Interviewer: The target is the bacterial small ribosomal subunit protein bS6: MANNYETLVLLSPELAEDNRKEILSNLTSIVDREGGTMVETDDWGMRQLAYPVEKQTRGYYVRLVYTAPGALVAELERNIRITDGIYKFMTVKLAA

The starting minibinder is: MSDEEALKKLKKKLKKAIEAFEKGSKKAEKLAKEFVEAVRKNKKNEKVYEKILAEMRSELKKYRKSKEFSNLMELYVEALEVINQ

In silico complex, binder last:
Amino acid sequence: MANNYETLVLLSPELAEDNRKEILSNLTSIVDREGGTMVETDDWGMRQLAYPVEKQTRGYYVRLVYTAPGALVAELERNIRITDGIYKFMTVKLAA
Amino acid sequence: MSDEEALKKLKKKLKKAIEAFEKGSKKAEKLAKEFVEAVRKNKKNEKVYEKILAEMRSELKKYRKSKEFSNLMELYVEALEVINQ
């Protein structure tokens, strides 16, 4: 059974654009490989943060919107946790 | 209180916070905190918090190119944080 999810990721402001694209491509590949479907990649861009994260006052936010079985979300989050350059993430199940 | 009533209160608090962002009001921080606290009180009620998050996402799309986007973005991030606590 698949649900709609959003995962909001905060990426290091120090990543070059190509490195950021590679990280995001790897995450979207996990969604596809694990039986999900990407719905949207919503790039919020470089933003000033309300409080420092990893000693940075800026960060790059991207919202990943996808459909997935629940097991996929756990796998995606596991991969996020071991990815250098992702400072923070939050996943929420979207209303049906 | 019903889910419908809780959602209506949350939407009202969200609207007040957004209006304060637009006006540059000194009350903006207080209104934002009041909204986040109301979301926190509903963190165990997925039907309610998912609908208010959907409303916030609609507002984020509306304000995408406006000066208020950063304020609304931070409010959304904070709402997600309290839901996941």

Every verdict on binding here comes from assessing a computed structure, so neither the structures nor the outcomes are measured.

The first candidate carries Y49->W. What happens?

Designer: Y49, in the binder's third helix, only grazes target V92. The substitution is predicted to impair binding. Tryptophan rests more fully on V92, but the salt bridges from binder E46 to target K93 and binder R57 to target E6 disappear. The larger ring may nudge the helix out of position.

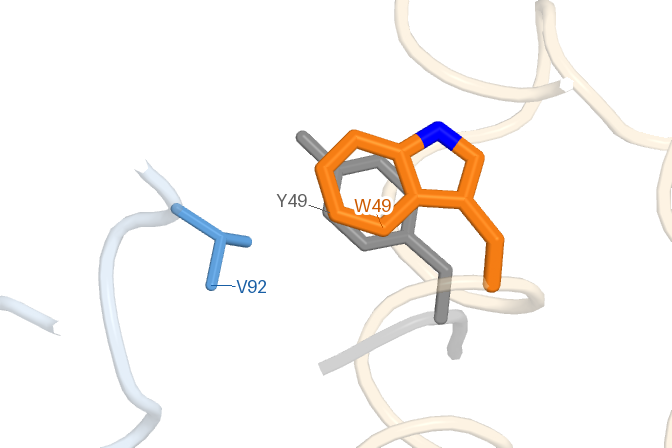
Y49->W beside target V92, with the old side chain gray, the new one orange and target residues blue. Throughout, dashed lines are the polar contacts of just the one model drawn; the discussion ignores those that don't recur across predictions.

Interviewer: What about S70->W?

Designer: S70, in the binder's fourth helix, brushes target R47. With tryptophan there, predicted binding is greatly reduced. The ring lies against R47, while binder E74 loses its hydrogen bond to the backbone of target A50. The site probably accommodates such bulk poorly.

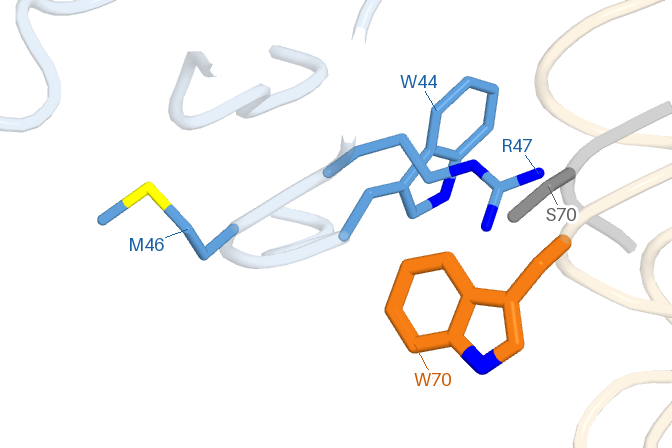
S70->W with target W44, M46 and R47.

Interviewer: How do K41->E and E50->K fare together?

Designer: Binder K41, in helix 2, has no lasting contact with the target. E50, in helix 3, lies against target L94 and A95 and hydrogen-bonds to the A95 backbone. The pair is predicted to be deleterious. E41 stays uninvolved, while K50 touches target K93, L94 and A95, bringing two positive charges close. The binder also loses its E46 salt bridge and E74 hydrogen bond. Repulsion from K93 is plausible, though neither substitution is isolated.

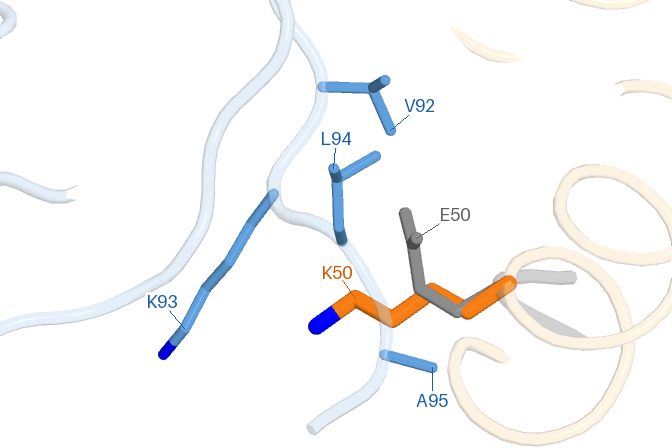
E50->K with target V92, K93, L94 and A95.

Interviewer: And E81->T with N84->S?

Designer: Both sit in helix 4. Binder E81 hydrogen-bonds to target Y51, forms a salt bridge with K88 and rests on M90, while binder N84 skims target M90 and T91. This candidate is less likely to bind, by the model. Both new side chains make only glancing contacts. Binder Y49 gains a hydrogen bond to the target K93 backbone and binder I83 meets target V92, but these may not offset losing the glutamate's polar partners.

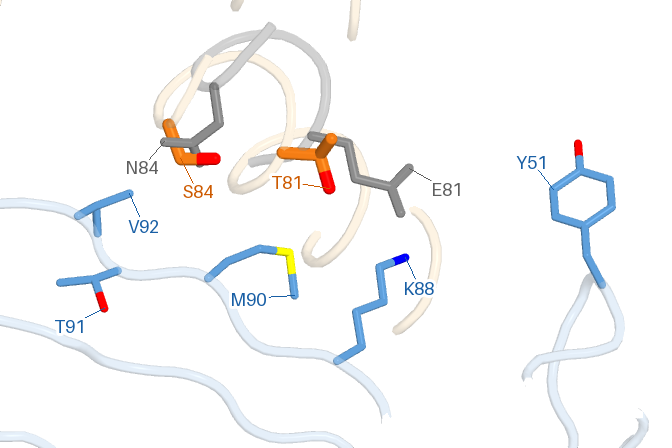
E81->T and N84->S with target Y51, K88, M90, T91 and V92.

Interviewer: What does E50->L do?

Designer: It replaces the glutamate that contacts target L94 and A95. Predicted binding is essentially unchanged, so the starting sequence remains the working design. Leucine rests on A95 alone, and its side chain cannot hydrogen-bond, which suggests that the glutamate's bond is dispensable.

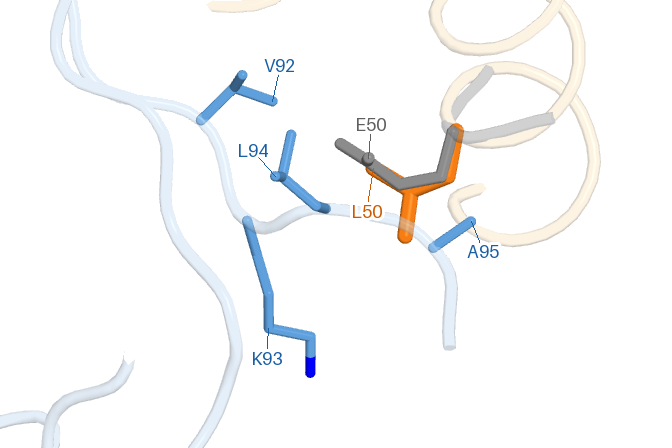
E50->L near target V92 through A95.

Interviewer: What follows from F69->I?

Designer: F69, in binder helix 4, lies against target W44 and R47. Predicted binding is reduced. Isoleucine holds on to neither, and although binder S70 gains a hydrogen bond to R47, binder E46, E50 and R64 each lose a polar link. A flat aromatic ring probably reaches the tryptophan and arginine better than a short, branched chain.

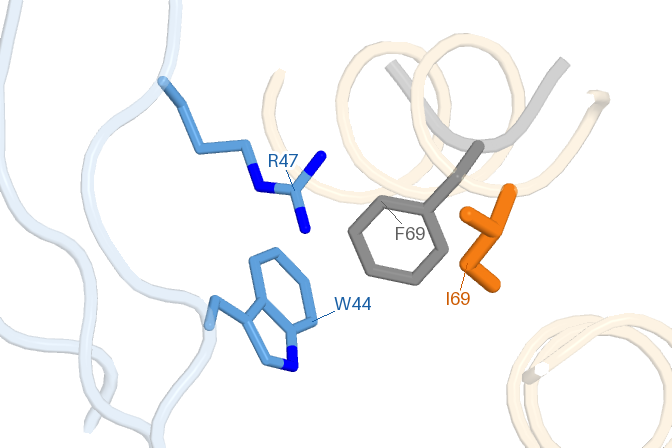
F69->I with target W44 and R47.

Interviewer: How about L80->A?

Designer: Binder L80, in helix 4, nestles among target L8, M90 and V92. Shortening it is predicted to impair binding. Alanine retains only M90. Binder Y49 and Y76 pick up contacts, while E50 and E74 lose their hydrogen bonds to the target backbone. This hydrophobic patch seems to need a larger side chain to cover it.

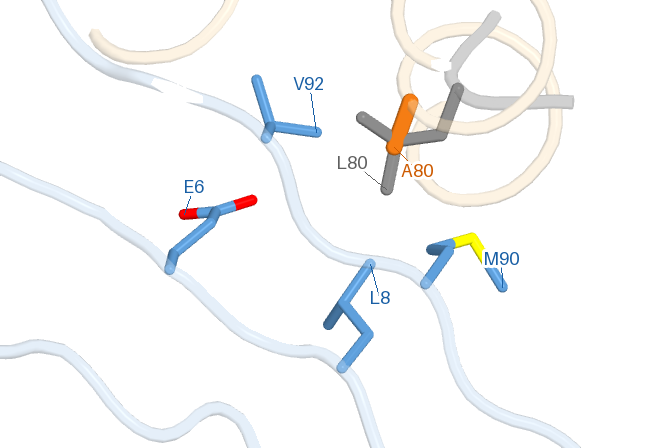
L80->A with target E6, L8, M90 and V92.

Interviewer: What happens with Y76->Q?

Designer: Y76, in binder helix 4, hydrogen-bonds to target E6 and presses against both E6 and W44. The candidate is far less likely to bind, by the model. It has no reliable placement on the target, so new contacts cannot be described. Glutamine can hydrogen-bond, but presumably cannot replace the ring's broad surface.

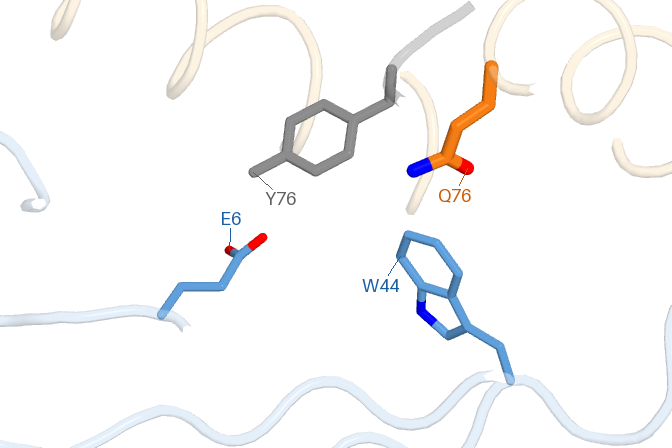
Y76->Q, laid onto the earlier design's pose, with target E6 and W44.

Interviewer: And E50->D combined with L60->F?

Designer: Binder E50 contacts target L94 and A95, and L60, further along helix 3, leans on target W44. Together the substitutions are predicted to be strongly deleterious. The shorter aspartate merely grazes target K93, while phenylalanine meets target W44 and R63. Binder E46 loses its salt bridge, and binder R64 its hydrogen bond to the target D43 backbone. Lost reach, added bulk or both could be responsible.

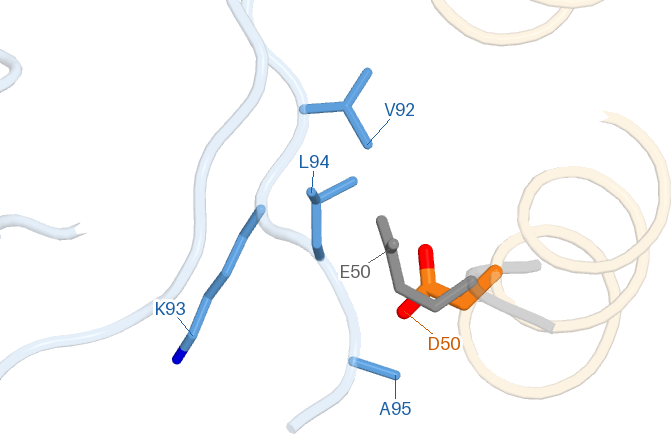
E50->D with target V92, K93, L94 and A95.

Interviewer: What about L60->I alone?

Designer: This swaps the leucine on target W44 for its isomer. Predicted binding is sharply reduced. Isoleucine still touches W44, and binder E50 loses its hydrogen bond to target A95. Branching nearer the backbone may alter the fit, but the contacts do not explain so large an effect.

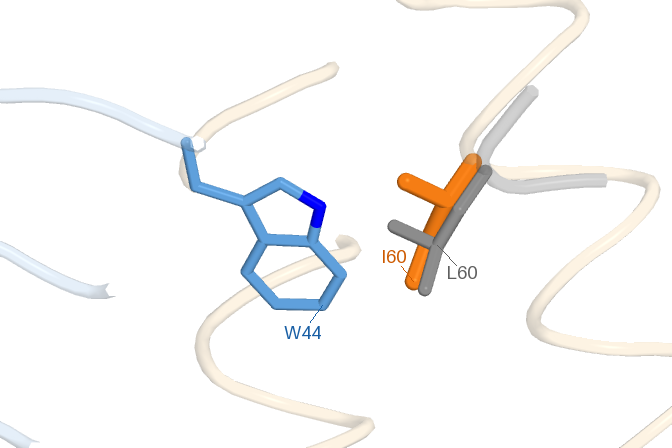
L60->I beside target W44.

Interviewer: How does L60->M with E81->V turn out?

Designer: Binder L60 touches target W44, and binder E81 engages target Y51, K88 and M90. The combination is predicted to impair binding. Methionine keeps W44 and binder Y49 settles on target V92, but valine only brushes M90. Losing the glutamate's hydrogen bond and salt bridge is a likely cost, though methionine may contribute.

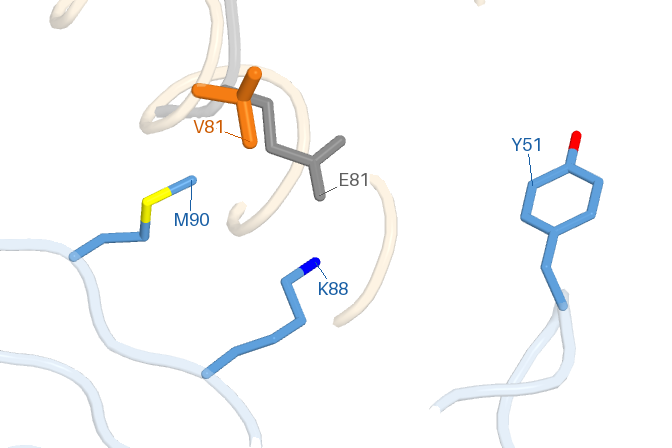
E81->V with target Y51, K88 and M90.

Interviewer: And L60->M with E81->I?

Designer: The same contacts are at stake, with target W44 at one position and Y51, K88 and M90 at the other. Here predicted binding is greatly reduced. Methionine again meets W44 and isoleucine rests on M90, suggesting that nonpolar contact cannot replace the polar links. Binder Y49 gains a hydrogen bond to the target backbone and E50 loses one. Why this fares worse than the valine pair is unclear.

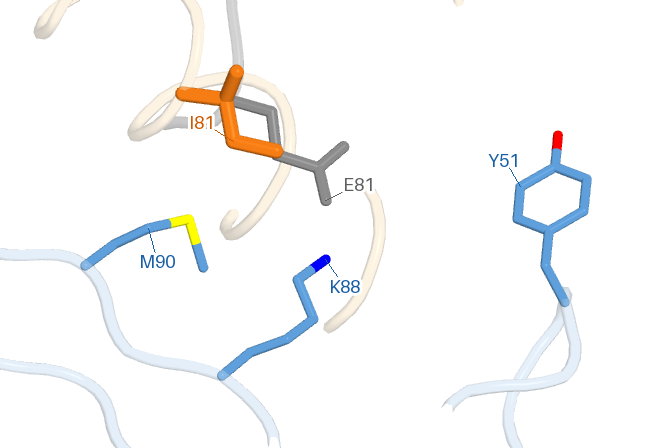
E81->I with target Y51, K88 and M90.

Interviewer: What does Y76->K bring?

Designer: It removes the tyrosine spanning target E6 and W44, and is predicted to impair binding severely. No dependable bound arrangement emerges. Lysine could in principle pair with E6, but like glutamine it lacks the aromatic ring that this site appears to need.

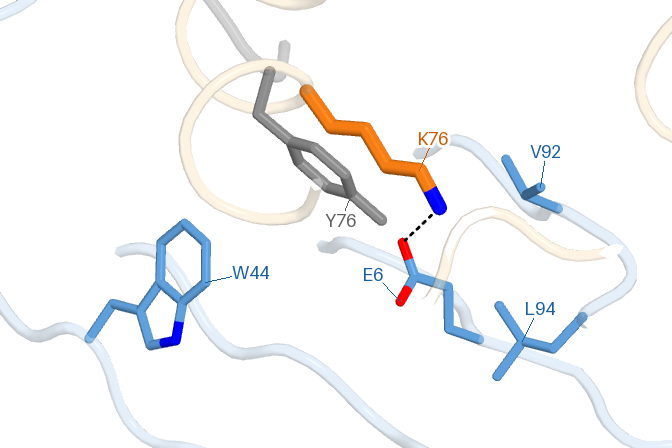
Y76->K with target E6, W44, V92 and L94.

Interviewer: What about F69->E together with L80->A?

Designer: Binder F69 covers target W44 and R47, and binder L80 covers target L8, M90 and V92. By the model, this candidate is much less likely to bind, and its position on the target is uncertain. L80->A alone does less harm, so F69->E seems to add to the damage, perhaps because helix 4 is now weakened at both ends.

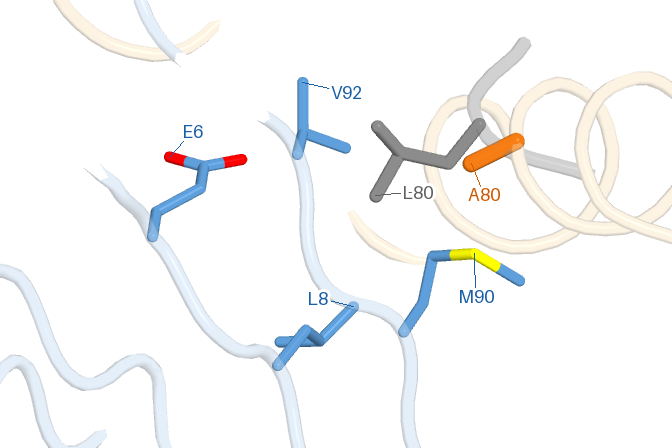
L80->A near target E6, L8, M90 and V92.

Interviewer: How does L60->Y fare?

Designer: The original leucine sits against target W44. Tyrosine is predicted to be deleterious. It keeps that contact and adds hydrogen bonds to target D42 and R63, and binder V77 now reaches W44, but binder E74 loses its bond to target A50. The new bonds may not repay the cost of burying polar groups and fitting a larger ring.

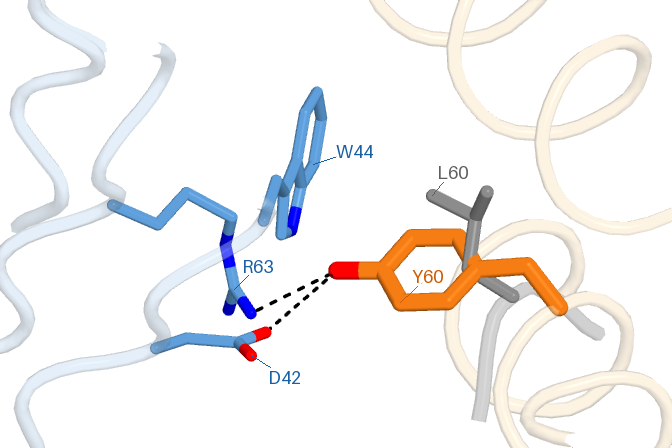
L60->Y with target D42, W44 and R63.

Interviewer: What happens with E50->I?

Designer: The binder's glutamate lies along target L94 and A95, hydrogen-bonded to the latter's backbone. Isoleucine is predicted to improve binding, and this candidate becomes the working design. I50 contacts target K93, L94 and A95, although binder E74 loses its hydrogen bond to target A50. Isoleucine seems to cover this stretch more fully than leucine or aspartate, without lysine's positive charge.

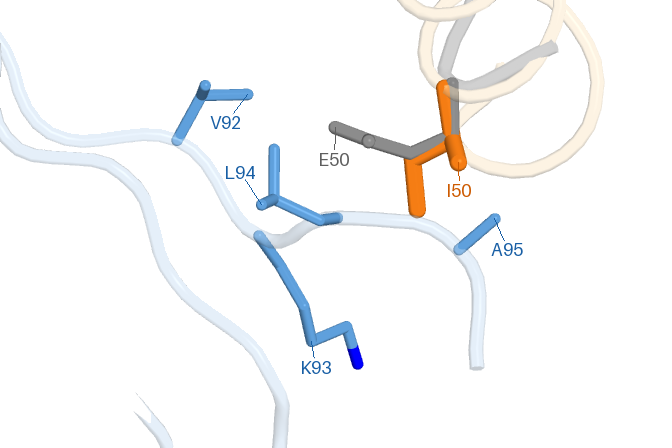
E50->I with target V92, K93, L94 and A95.

Interviewer: On that background, what about L53->K with F69->Y?

Designer: Binder L53, in helix 3, rests on target V92, and binder F69 on target W44 and R47. Predicted binding is greatly reduced, so neither substitution is kept. The complex is too uncertain to reveal new contacts. Placing a charge against nonpolar V92 is a plausible cause, but the tyrosine's added hydroxyl cannot be ruled out.

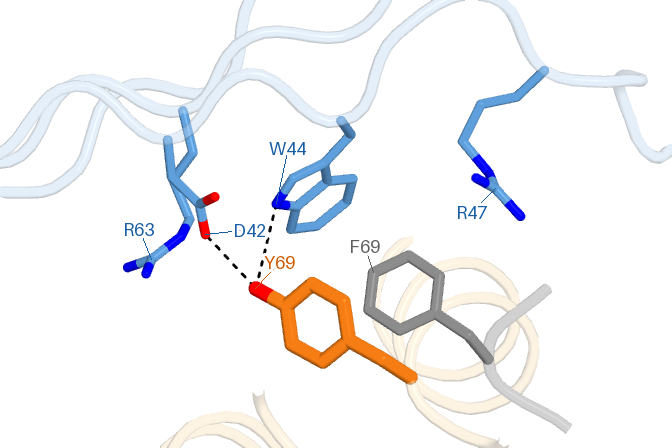
F69->Y with target D42, W44, R47 and R63.

Interviewer: And S70->N with E74->D?

Designer: In helix 4 of the working design, S70 lightly touches target R47 and E74 rests on target A50. Predicted binding is improved, and both substitutions are kept. N70 hydrogen-bonds to R47 and to the backbone of target Q48, while D74 stays against A50. Asparagine probably offers more polar reach than serine without tryptophan's bulk, though the gain belongs to the pair.

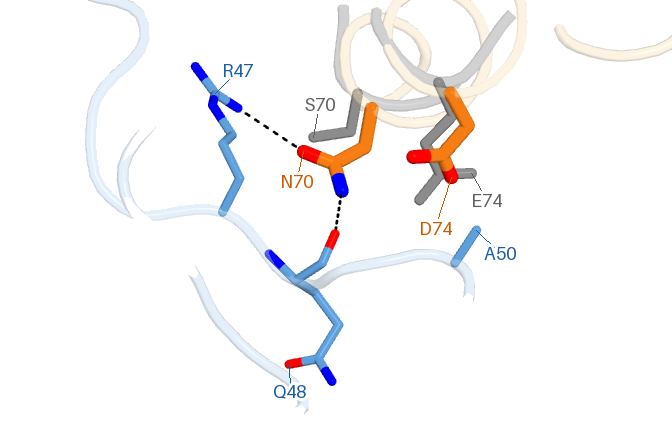
S70->N and E74->D with target R47, Q48 and A50.

Interviewer: Which design is best overall?

Designer: The one carrying E50->I, S70->N and E74->D. Its interface is confidently modelled, and its predicted binding is greatly improved over the start. Its sequence is: MSDEEALKKLKKKLKKAIEAFEKGSKKAEKLAKEFVEAVRKNKKNEKVYIKILAEMRSELKKYRKSKEFNNLMDLYVEALEVINQ

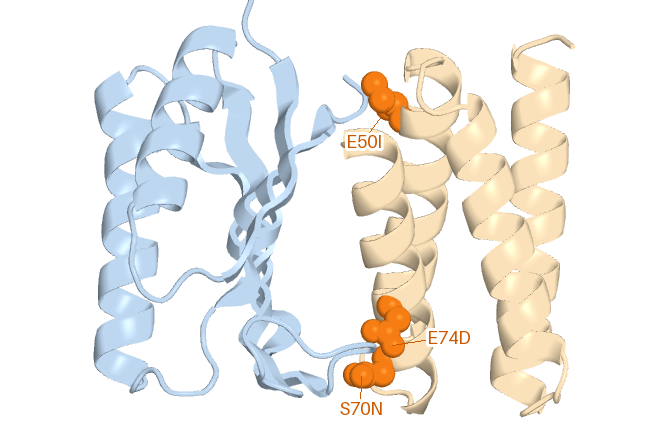
The whole final complex, with the target pale blue, the binder pale orange and side chains that differ from the start as orange spheres.

Interviewer: So what does this target want from a binder?

Designer: The predictions favor two helices laying a largely hydrophobic face across the target's strands. Around target W44, they prefer leucine at binder position 60, phenylalanine at 69 and tyrosine at 76, which also hydrogen-bonds to target E6. Binder L80 covers target L8, M90 and V92, with binder L53 also on V92. Binder M73 and V77 lie against target Y61, though no candidate varies them.

Toward the edges, they favor isoleucine at binder position 50, against target K93 and A95, and asparagine at 70 together with aspartate at 74, along target R47, Q48 and A50. Glutamate at 81 appears worth keeping for target Y51 and K88, although it is only ever changed alongside another residue. The final model also retains salt bridges from binder E46, R57 and R64 to target K93, E6 and D42, respectively.

The predictions disfavor removing the binder's rings at 69 or 76, shrinking 80, reshaping 60, or placing tryptophan at 49 or 70. Paired substitutions also caution against lysine at 50 or 53. An added contact is not enough by itself, since several candidates gain one while predicted binding falls.